# A minibinder and its interface with a bacterial four-helix bundle

The starting design is an 88-residue minibinder that lays its first and third helices against its target, a bacterial four-helix bundle protein.

Target sequence: MKLTRFEEIEAWQQARKLVGLIYETIRSNGSFQKDFRLINQLQAAAVSAMSNIAEGFTRRSSKEFTQFLFISKSSAAEVQSQLYVALDQNYITPQQFEQVYNQAETVSKLTSGFIKYLNGRKTQQPNNPTNSTNSTNPTTPTAPNPLTPRHLYIS

Starting design: GETPEEIKASYERKVKKVLDNQREALALFAEAAESEEFAEKARALHERHREFKEGLSVDVSPEEKREFERLKREFQEVVAEYIALKAQ

Backbone model:
Amino acid sequence: MKLTRFEEIEAWQQARKLVGLIYETIRSNGSFQKDFRLINQLQAAAVSAMSNIAEGFTRRSSKEFTQFLFISKSSAAEVQSQLYVALDQNYITPQQFEQVYNQAETVSKLTSGFIKYLNGRKTQQPNNPTNSTNSTNPTTPTAPNPLTPRHLYIS
Amino acid sequence: GETPEEIKASYERKVKKVLDNQREALALFAEAAESEEFAEKARALHERHREFKEGLSVDVSPEEKREFERLKREFQEVVAEYIALKAQ
């Protein structure tokens, strides 16, 4: 797997979509918007799922990458757990619950597959400790396109 | 898993998933830490996550929900501290 930017990572792309869905879902219901504690927790968890994939990618080792992938996976599961609260309060419909839940599940599966892949290999892959991918070198700063296949990740 | 009852029964399992993933990260942070003070903090939180998960009721009471929120907040603080220490 040969990646030069975190935007090329499918797990990151799907986490970004999850963030969009969370904000969209909150915006669709005025009562939901007024539950400031819940929406702050949901938004933070969704953003954390996305940002920790990027953070892990910029680290210099597979071990550090794995640390942040677990944080991302935890954040995706946190979104799922808090969707039950939103459902119980009737802030979201069962259809919205399923949509967002499944998107978070996709993020979780992609990060799990990536963690498993990294654990099965000692070094030689993304963010090899001796191969520093400079995050200040934006070789292809293009808008993310989740339909552009760069790499297929282990699920 | 389509019925409301099946979805509610899954909540407790999803809380446990959050705890398991955070415990994995905490174990790795403690292992990688250069500061023994930080490593002890990470291990202590790892143990609190374990104890909470083992005692978690199927219904997840309001008090358990409050403790879960506290554990998640403390986890975020440990992550932020780790990142800050590595940036030095």

Helix 1 supplies most of the interface, running from the target's Tyr84 and Phe97, past Ser74, to Gln67 and Lys63. Helix 3 lies alongside and meets the target's Glu78, Ile71, Phe68 and Gln67. All structures here, and all verdicts on binding, are computed rather than measured. Each mutant is made from and compared with the current lead, the best design so far.

## Around the target's Ser74 and Glu78

The binder's Gln22, in helix 1, hydrogen-bonds to the target's Ser74. Would you expect Q22Y to help the binder engage?

Result: No, it is predicted to hinder engagement, and the starting design remains the lead. The mutant has no reliable pose, but a rigid ring may be unable to reproduce glutamine's bond.

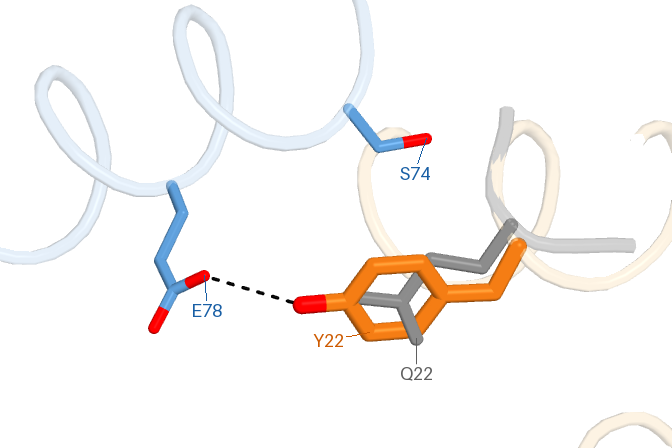
Q22Y beside Ser74 and Glu78, with the old side chain gray, the new one orange and target residues blue. Each close-up shows one of several predicted models, with close polar atoms joined by dashes; the discussion ignores those that don't recur across predictions.

Lys72, in binder helix 3, rests against the target's Glu78 and forms a salt bridge with it. Would dropping K72L from the panel mean missing a better binder?

Result: No, drop it; predicted binding declines sharply. Leucine has no charge to offer the glutamate, so losing the salt bridge is the likely cause.

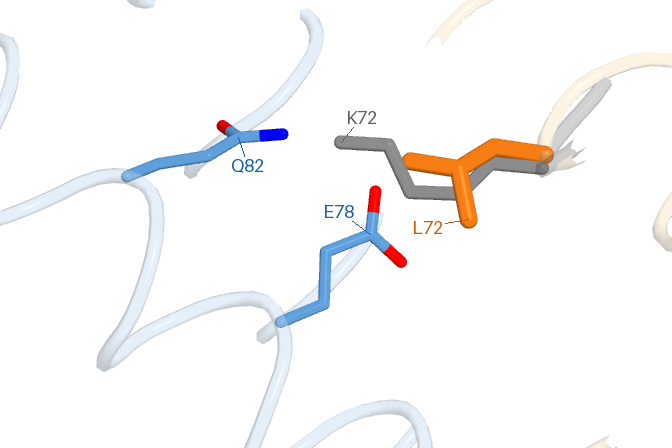
K72L laid onto the lead's pose, near target Glu78 and Gln82.

In helix 1, Ser10 grazes the target's Tyr84, while Gln22 bonds to its Ser74. Do S10G and Q22K together make the association less stable?

Result: Yes, the modelled association becomes much less stable. Lysine may be a poor partner for Ser74, but this mutant cannot separate the two effects.

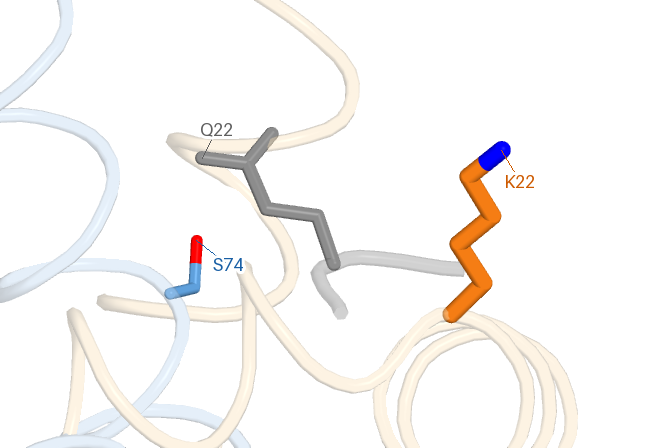
Q22K laid onto the lead's pose, near target Ser74.

## The patch from Gln67 to Ile71 and its surroundings

Ala25, in helix 1, lightly touches the target's Gln67, Phe70 and Ile71. Does A25L gain or lose affinity compared with the current lead?

Result: It loses a great deal of predicted affinity. Although the patch is largely hydrophobic, there is probably too little room for leucine between the helices.

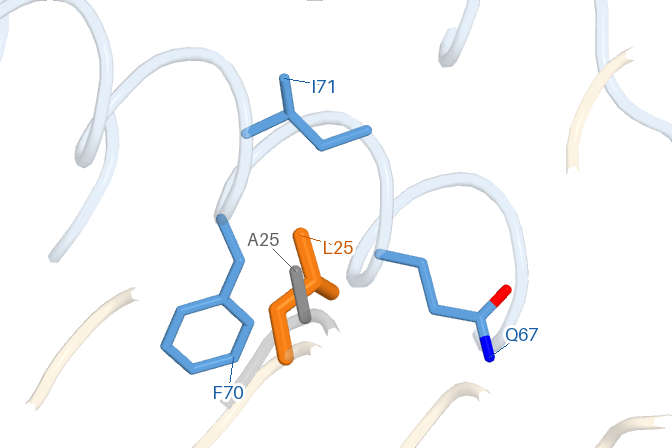
A25L with target Gln67, Phe70 and Ile71.

Ile7, in helix 1, lies against the target's Phe97 and Tyr84, with a backbone hydrogen bond to the latter. Tyr82, in helix 3, contacts the target's Phe68 and hydrogen-bonds to its Gln67. Would you expect I7R with Y82W to help engagement?

Result: No, the pair is expected to hinder it. Arginine brings charge to an aromatic surface, and tryptophan lacks tyrosine's hydroxyl; either could be responsible.

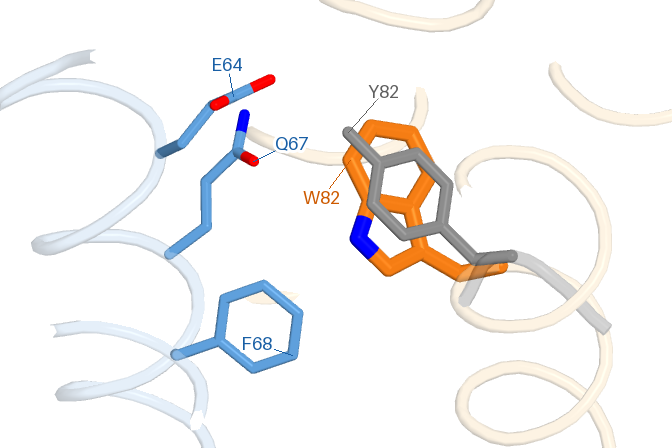
Y82W with target Glu64, Gln67 and Phe68.

The binder's own Phe68, in helix 3, makes no consistent contact with the target. Would skipping F68S mean missing a better binder?

Result: No, computed binding declines. Interface contacts do not explain this, though the ring may help hold the binder's helices together.

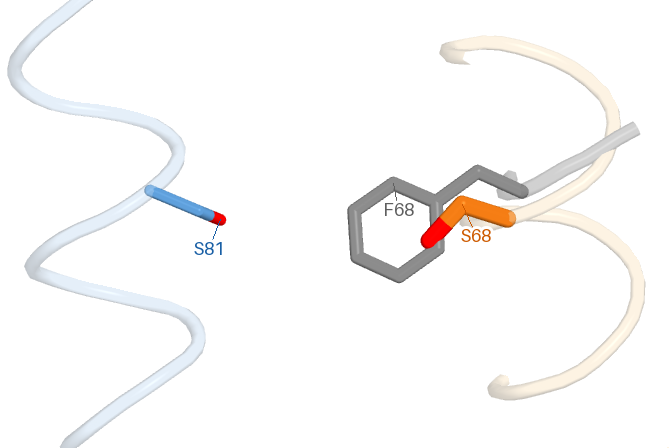
Binder mutation F68S laid onto the lead's pose, with target Ser81.

Glu24, in helix 1, leans on the target's Phe70. Does E24L make the association less stable?

Result: Yes, it is predicted to be less stable. Leucine might seem a natural neighbor for an aromatic ring, but glutamate's charge may be useful at this spot.

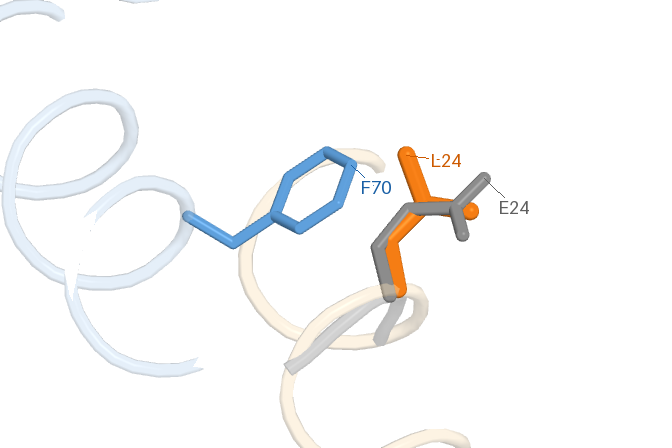
E24L beside target Phe70.

In helix 1, Asn21 sits against the target's Lys73 and Ser74, and Gln22 bonds to that same serine. Does the mutant combining N21M and Q22S gain or lose affinity?

Result: Its computed affinity falls steeply. Removing both amides probably spoils the polar fit around Ser74, though each mutation's share is unknown.

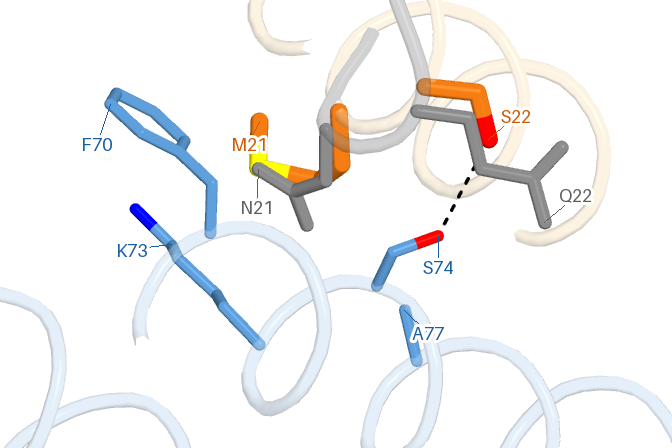
N21M and Q22S with target Phe70, Lys73, Ser74 and Ala77.

Ile83, near the end of helix 3, rests on the target's Phe68. Would you expect I83W to help the binder engage?

Result: No, it is predicted to hinder engagement severely. Tryptophan's broad, rigid ring may not fit where isoleucine does.

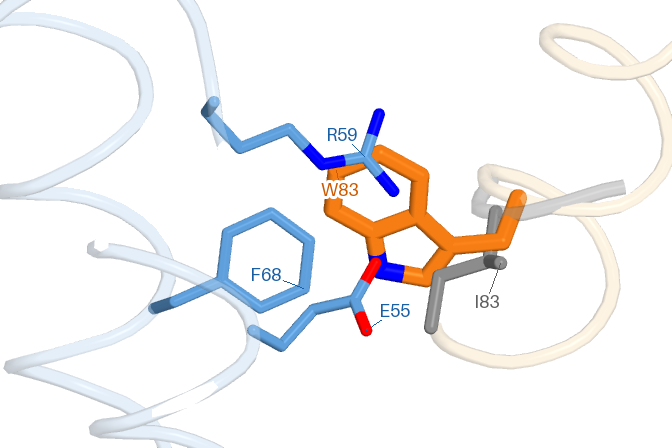
I83W laid onto the lead's pose, with target Glu55, Arg59 and Phe68.

## Along the binder's first helix

The binder's Lys8 skims the target's Tyr84 and Asp88. Farther along, Leu28 nestles against the target's Gln67 and Phe70, with a backbone hydrogen bond to Gln67. Would leaving out K8S with L28H mean missing a better binder?

Result: No, leave it out; predicted binding is far weaker. Polar histidine may be a poor substitute for leucine against Phe70, although K8S could also contribute.

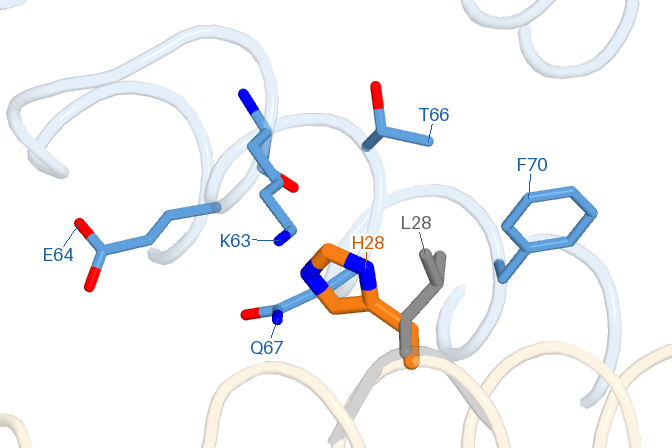
L28H laid onto the lead's pose, near target Thr66, Gln67 and Phe70.

Val18, midway along helix 1, fits against the target's Ala77 and Glu78. Does V18Y destabilize the association?

Result: Yes, the modelled association is far less stable. The helices probably approach too closely here to admit a tyrosine ring.

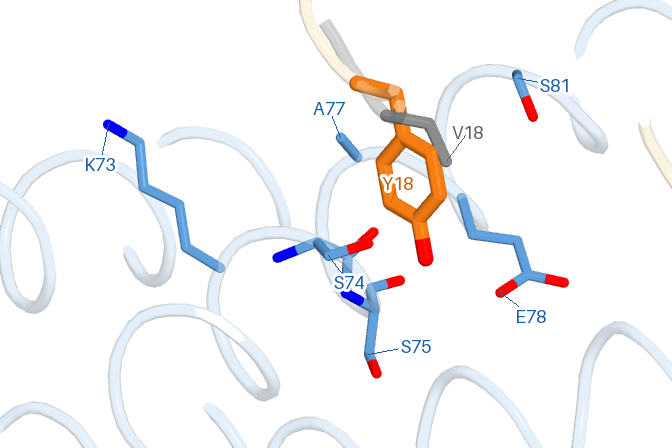
V18Y laid onto the lead's pose, near target Ser74, Ala77, Glu78 and Ser81.

E24G removes the binder's Glu24 side chain, which lies on the target's Phe70. Does this mutant gain or lose affinity?

Result: It loses predicted affinity. Glycine can loosen a helix, but because leucine also falls short, the simplest inference is that glutamate itself contributes.

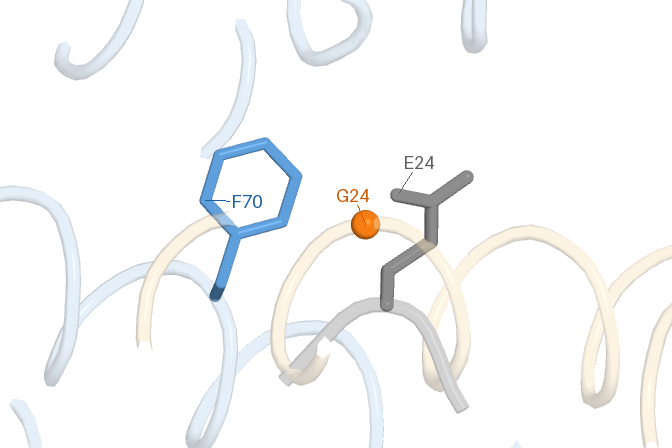
E24G beside target Phe70.

The binder's Ile7 contacts the target's Tyr84 and Phe97, while neighboring Lys8 only brushes the target's Tyr84 and Asp88. Would you expect I7F with K8W to help engagement?

Result: No, computed engagement is much poorer, and the starting design is still the lead. Two adjacent large rings may crowd the surface around Tyr84, though neither is tested alone.

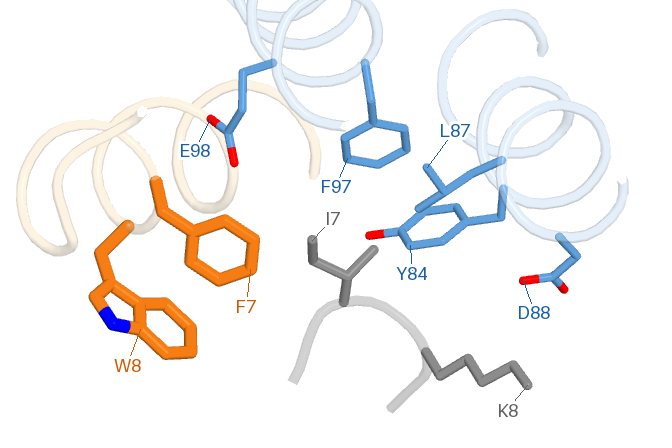
I7F and K8W laid onto the lead's pose, near target Tyr84, Leu87, Asp88 and Phe97.

## The ends and edges of the interface

Glu2, in the binder's opening loop, scarcely reaches the target's Glu98. At the opposite end, Ile83 rests on the target's Phe68. Would dropping E2Y with I83R mean missing a better binder?

Result: Yes, keep it; it is predicted to bind far better and becomes the current lead. Tyr2 settles against the target's Phe97. Arg83 gives up Phe68 for a hydrogen bond to the target's Asn52 and a salt bridge with its Glu55. Hydrogen bonds also appear from binder Ser10 to target Tyr84 and from binder Tyr82 to target Glu64. Aromatic packing, charge pairing or both could explain the gain.

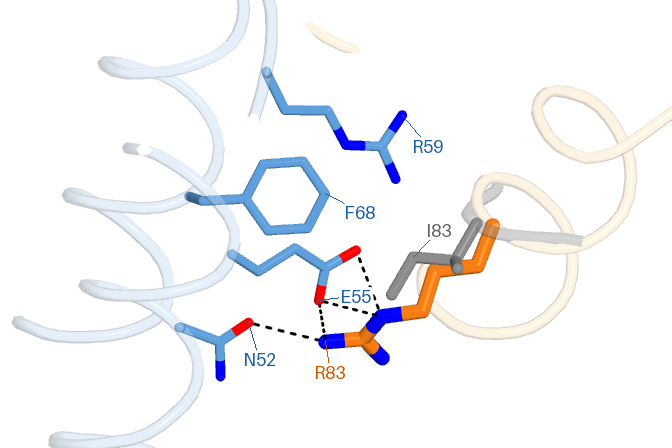
I83R with target Asn52, Glu55, Arg59 and Phe68.

In this lead, Lys17 of helix 1 makes only glancing contact with the target's Ala77. Does K17E make the association less stable?

Result: No, it is predicted to become more stable, and K17E joins the lead. Glu17 sits more closely against Ala77, while binder Ser10 loses its hydrogen bond to target Tyr84. These contacts do not clearly explain the gain. Glutamate may steady helix 1 by offsetting the binder's nearby Arg13 and Lys14.

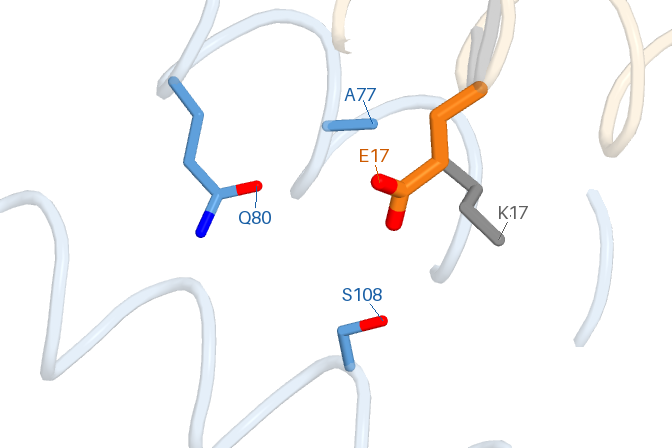
K17E with target Ala77, Gln80 and Ser108, the previous binder laid onto the new pose.

Ser10, in helix 1, now rests against the target's Tyr84. Does S10G alone gain or lose affinity compared with the current lead?

Result: It gains predicted affinity and is carried forward. Gly10 hardly meets Tyr84, but binder Ile7 now reaches target Leu87 and Asp88, and binder Tyr2 hydrogen-bonds to target Glu98. Binder Glu17 loses its packing against Ala77. Removing the side chain may let this end of the helix settle better. The result also points to Q22K as the likelier liability in the earlier pairing, although the background differs.

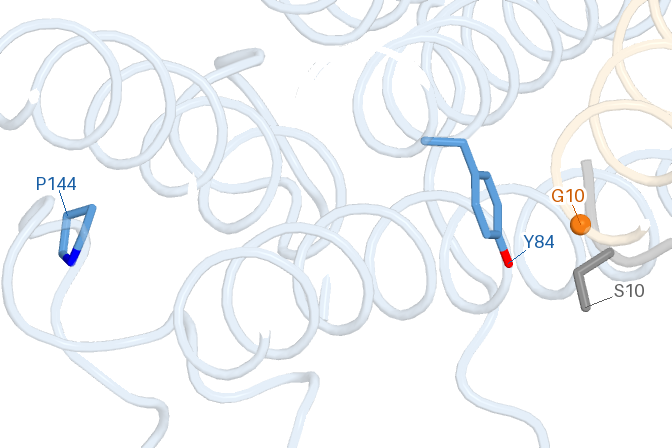
S10G with target Tyr84 and Pro144.

The binder's Arg83 bonds to the target's Asn52 and Glu55 but lies near its like-charged Arg59. Would you expect R83I, which restores the starting residue, to help engagement?

Result: No, predicted engagement is about the same, so the lead keeps Arg83. Ile83 returns to the target's Phe68, and binder Tyr82 gains packing against target Gln67, apparently compensating for the lost polar bonds. This suggests that E2Y supplies much of the gain it shares with I83R.

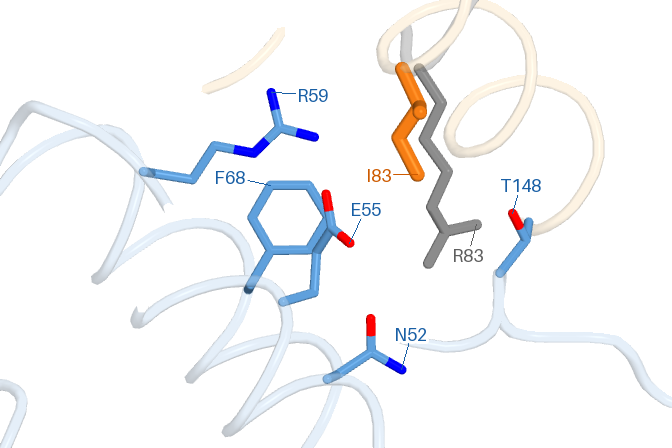
R83I with target Asn52, Glu55, Arg59 and Phe68.

In helix 3, Arg83 pairs with the target's Asn52 and Glu55, while Lys86 just grazes its Arg59 and Glu64. Would omitting R83N with K86N mean missing a better binder?

Result: No, computed binding is about the same, and the lead is unchanged. Asn83 hydrogen-bonds to the target's Arg59, and Asn86 has no lasting contact. Binder Tyr2 gains packing against target Glu98, while binder Tyr82 loses it against target Phe68. Relief from charge repulsion may balance the lost salt bridge.

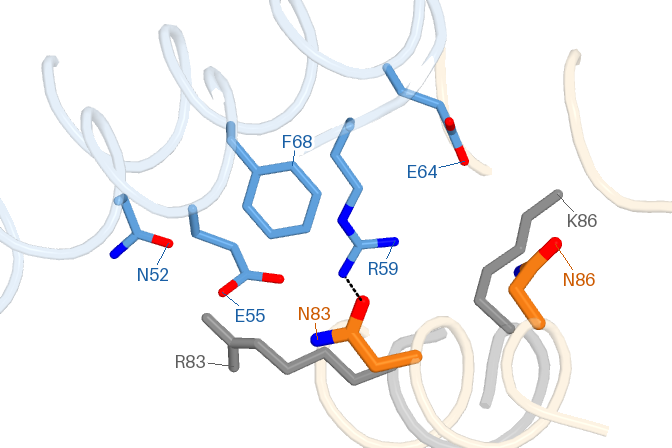
R83N and K86N with target Asn52, Glu55, Arg59, Glu64 and Phe68.

## The whole interface

The best design overall carries E2Y, S10G, K17E and I83R. It is predicted to bind far better than the starting design, and its interface is modelled with confidence.

Final design: GYTPEEIKAGYERKVKEVLDNQREALALFAEAAESEEFAEKARALHERHREFKEGLSVDVSPEEKREFERLKREFQEVVAEYRALKAQ

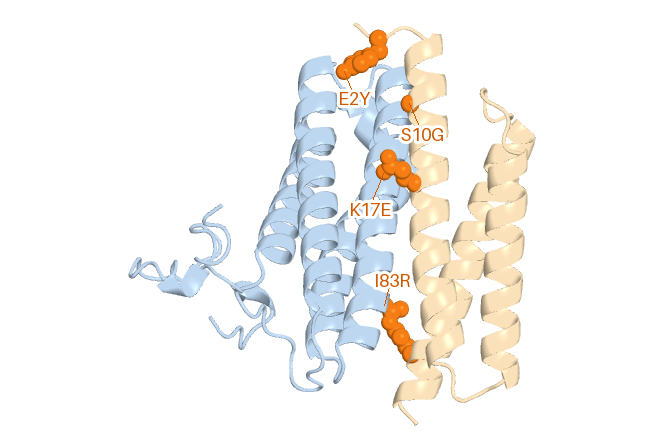
The final complex, with the target pale blue, the binder pale orange and side chains that differ from the start as orange spheres.

What does this target want from a binder? The predictions favor modestly sized hydrophobic side chains along helix 1: Ile7 by the target's Tyr84, Val18 by its Ala77, and Ala25 and Leu28 by its Phe70. They also favor keeping the binder's polar Asn21, Gln22 and Glu24, its Phe68, and a positive Lys72 opposite the target's Glu78. Tyr82 adds hydrogen bonds to the target's Glu64 and Gln67. The binder's Tyr11, Phe29, Phe75 and Val79 supply further packing, and its Lys14 and Glu31 form salt bridges, though no mutant tests these.

At the edges, the predictions favor tyrosine at binder position 2 against the target's Phe97, glycine at 10 and glutamate at 17. Position 83 accepts arginine, isoleucine or, alongside K86N, asparagine.

They disfavor extra bulk at 18 and 25, tyrosine at 22, tryptophan at 83, paired aromatics at 7 and 8, and loss of charge at 24 or 72. None of the mutants predicted to bind more weakly has a reliable pose, so the reasons for those losses remain inferences, especially where two mutations come together.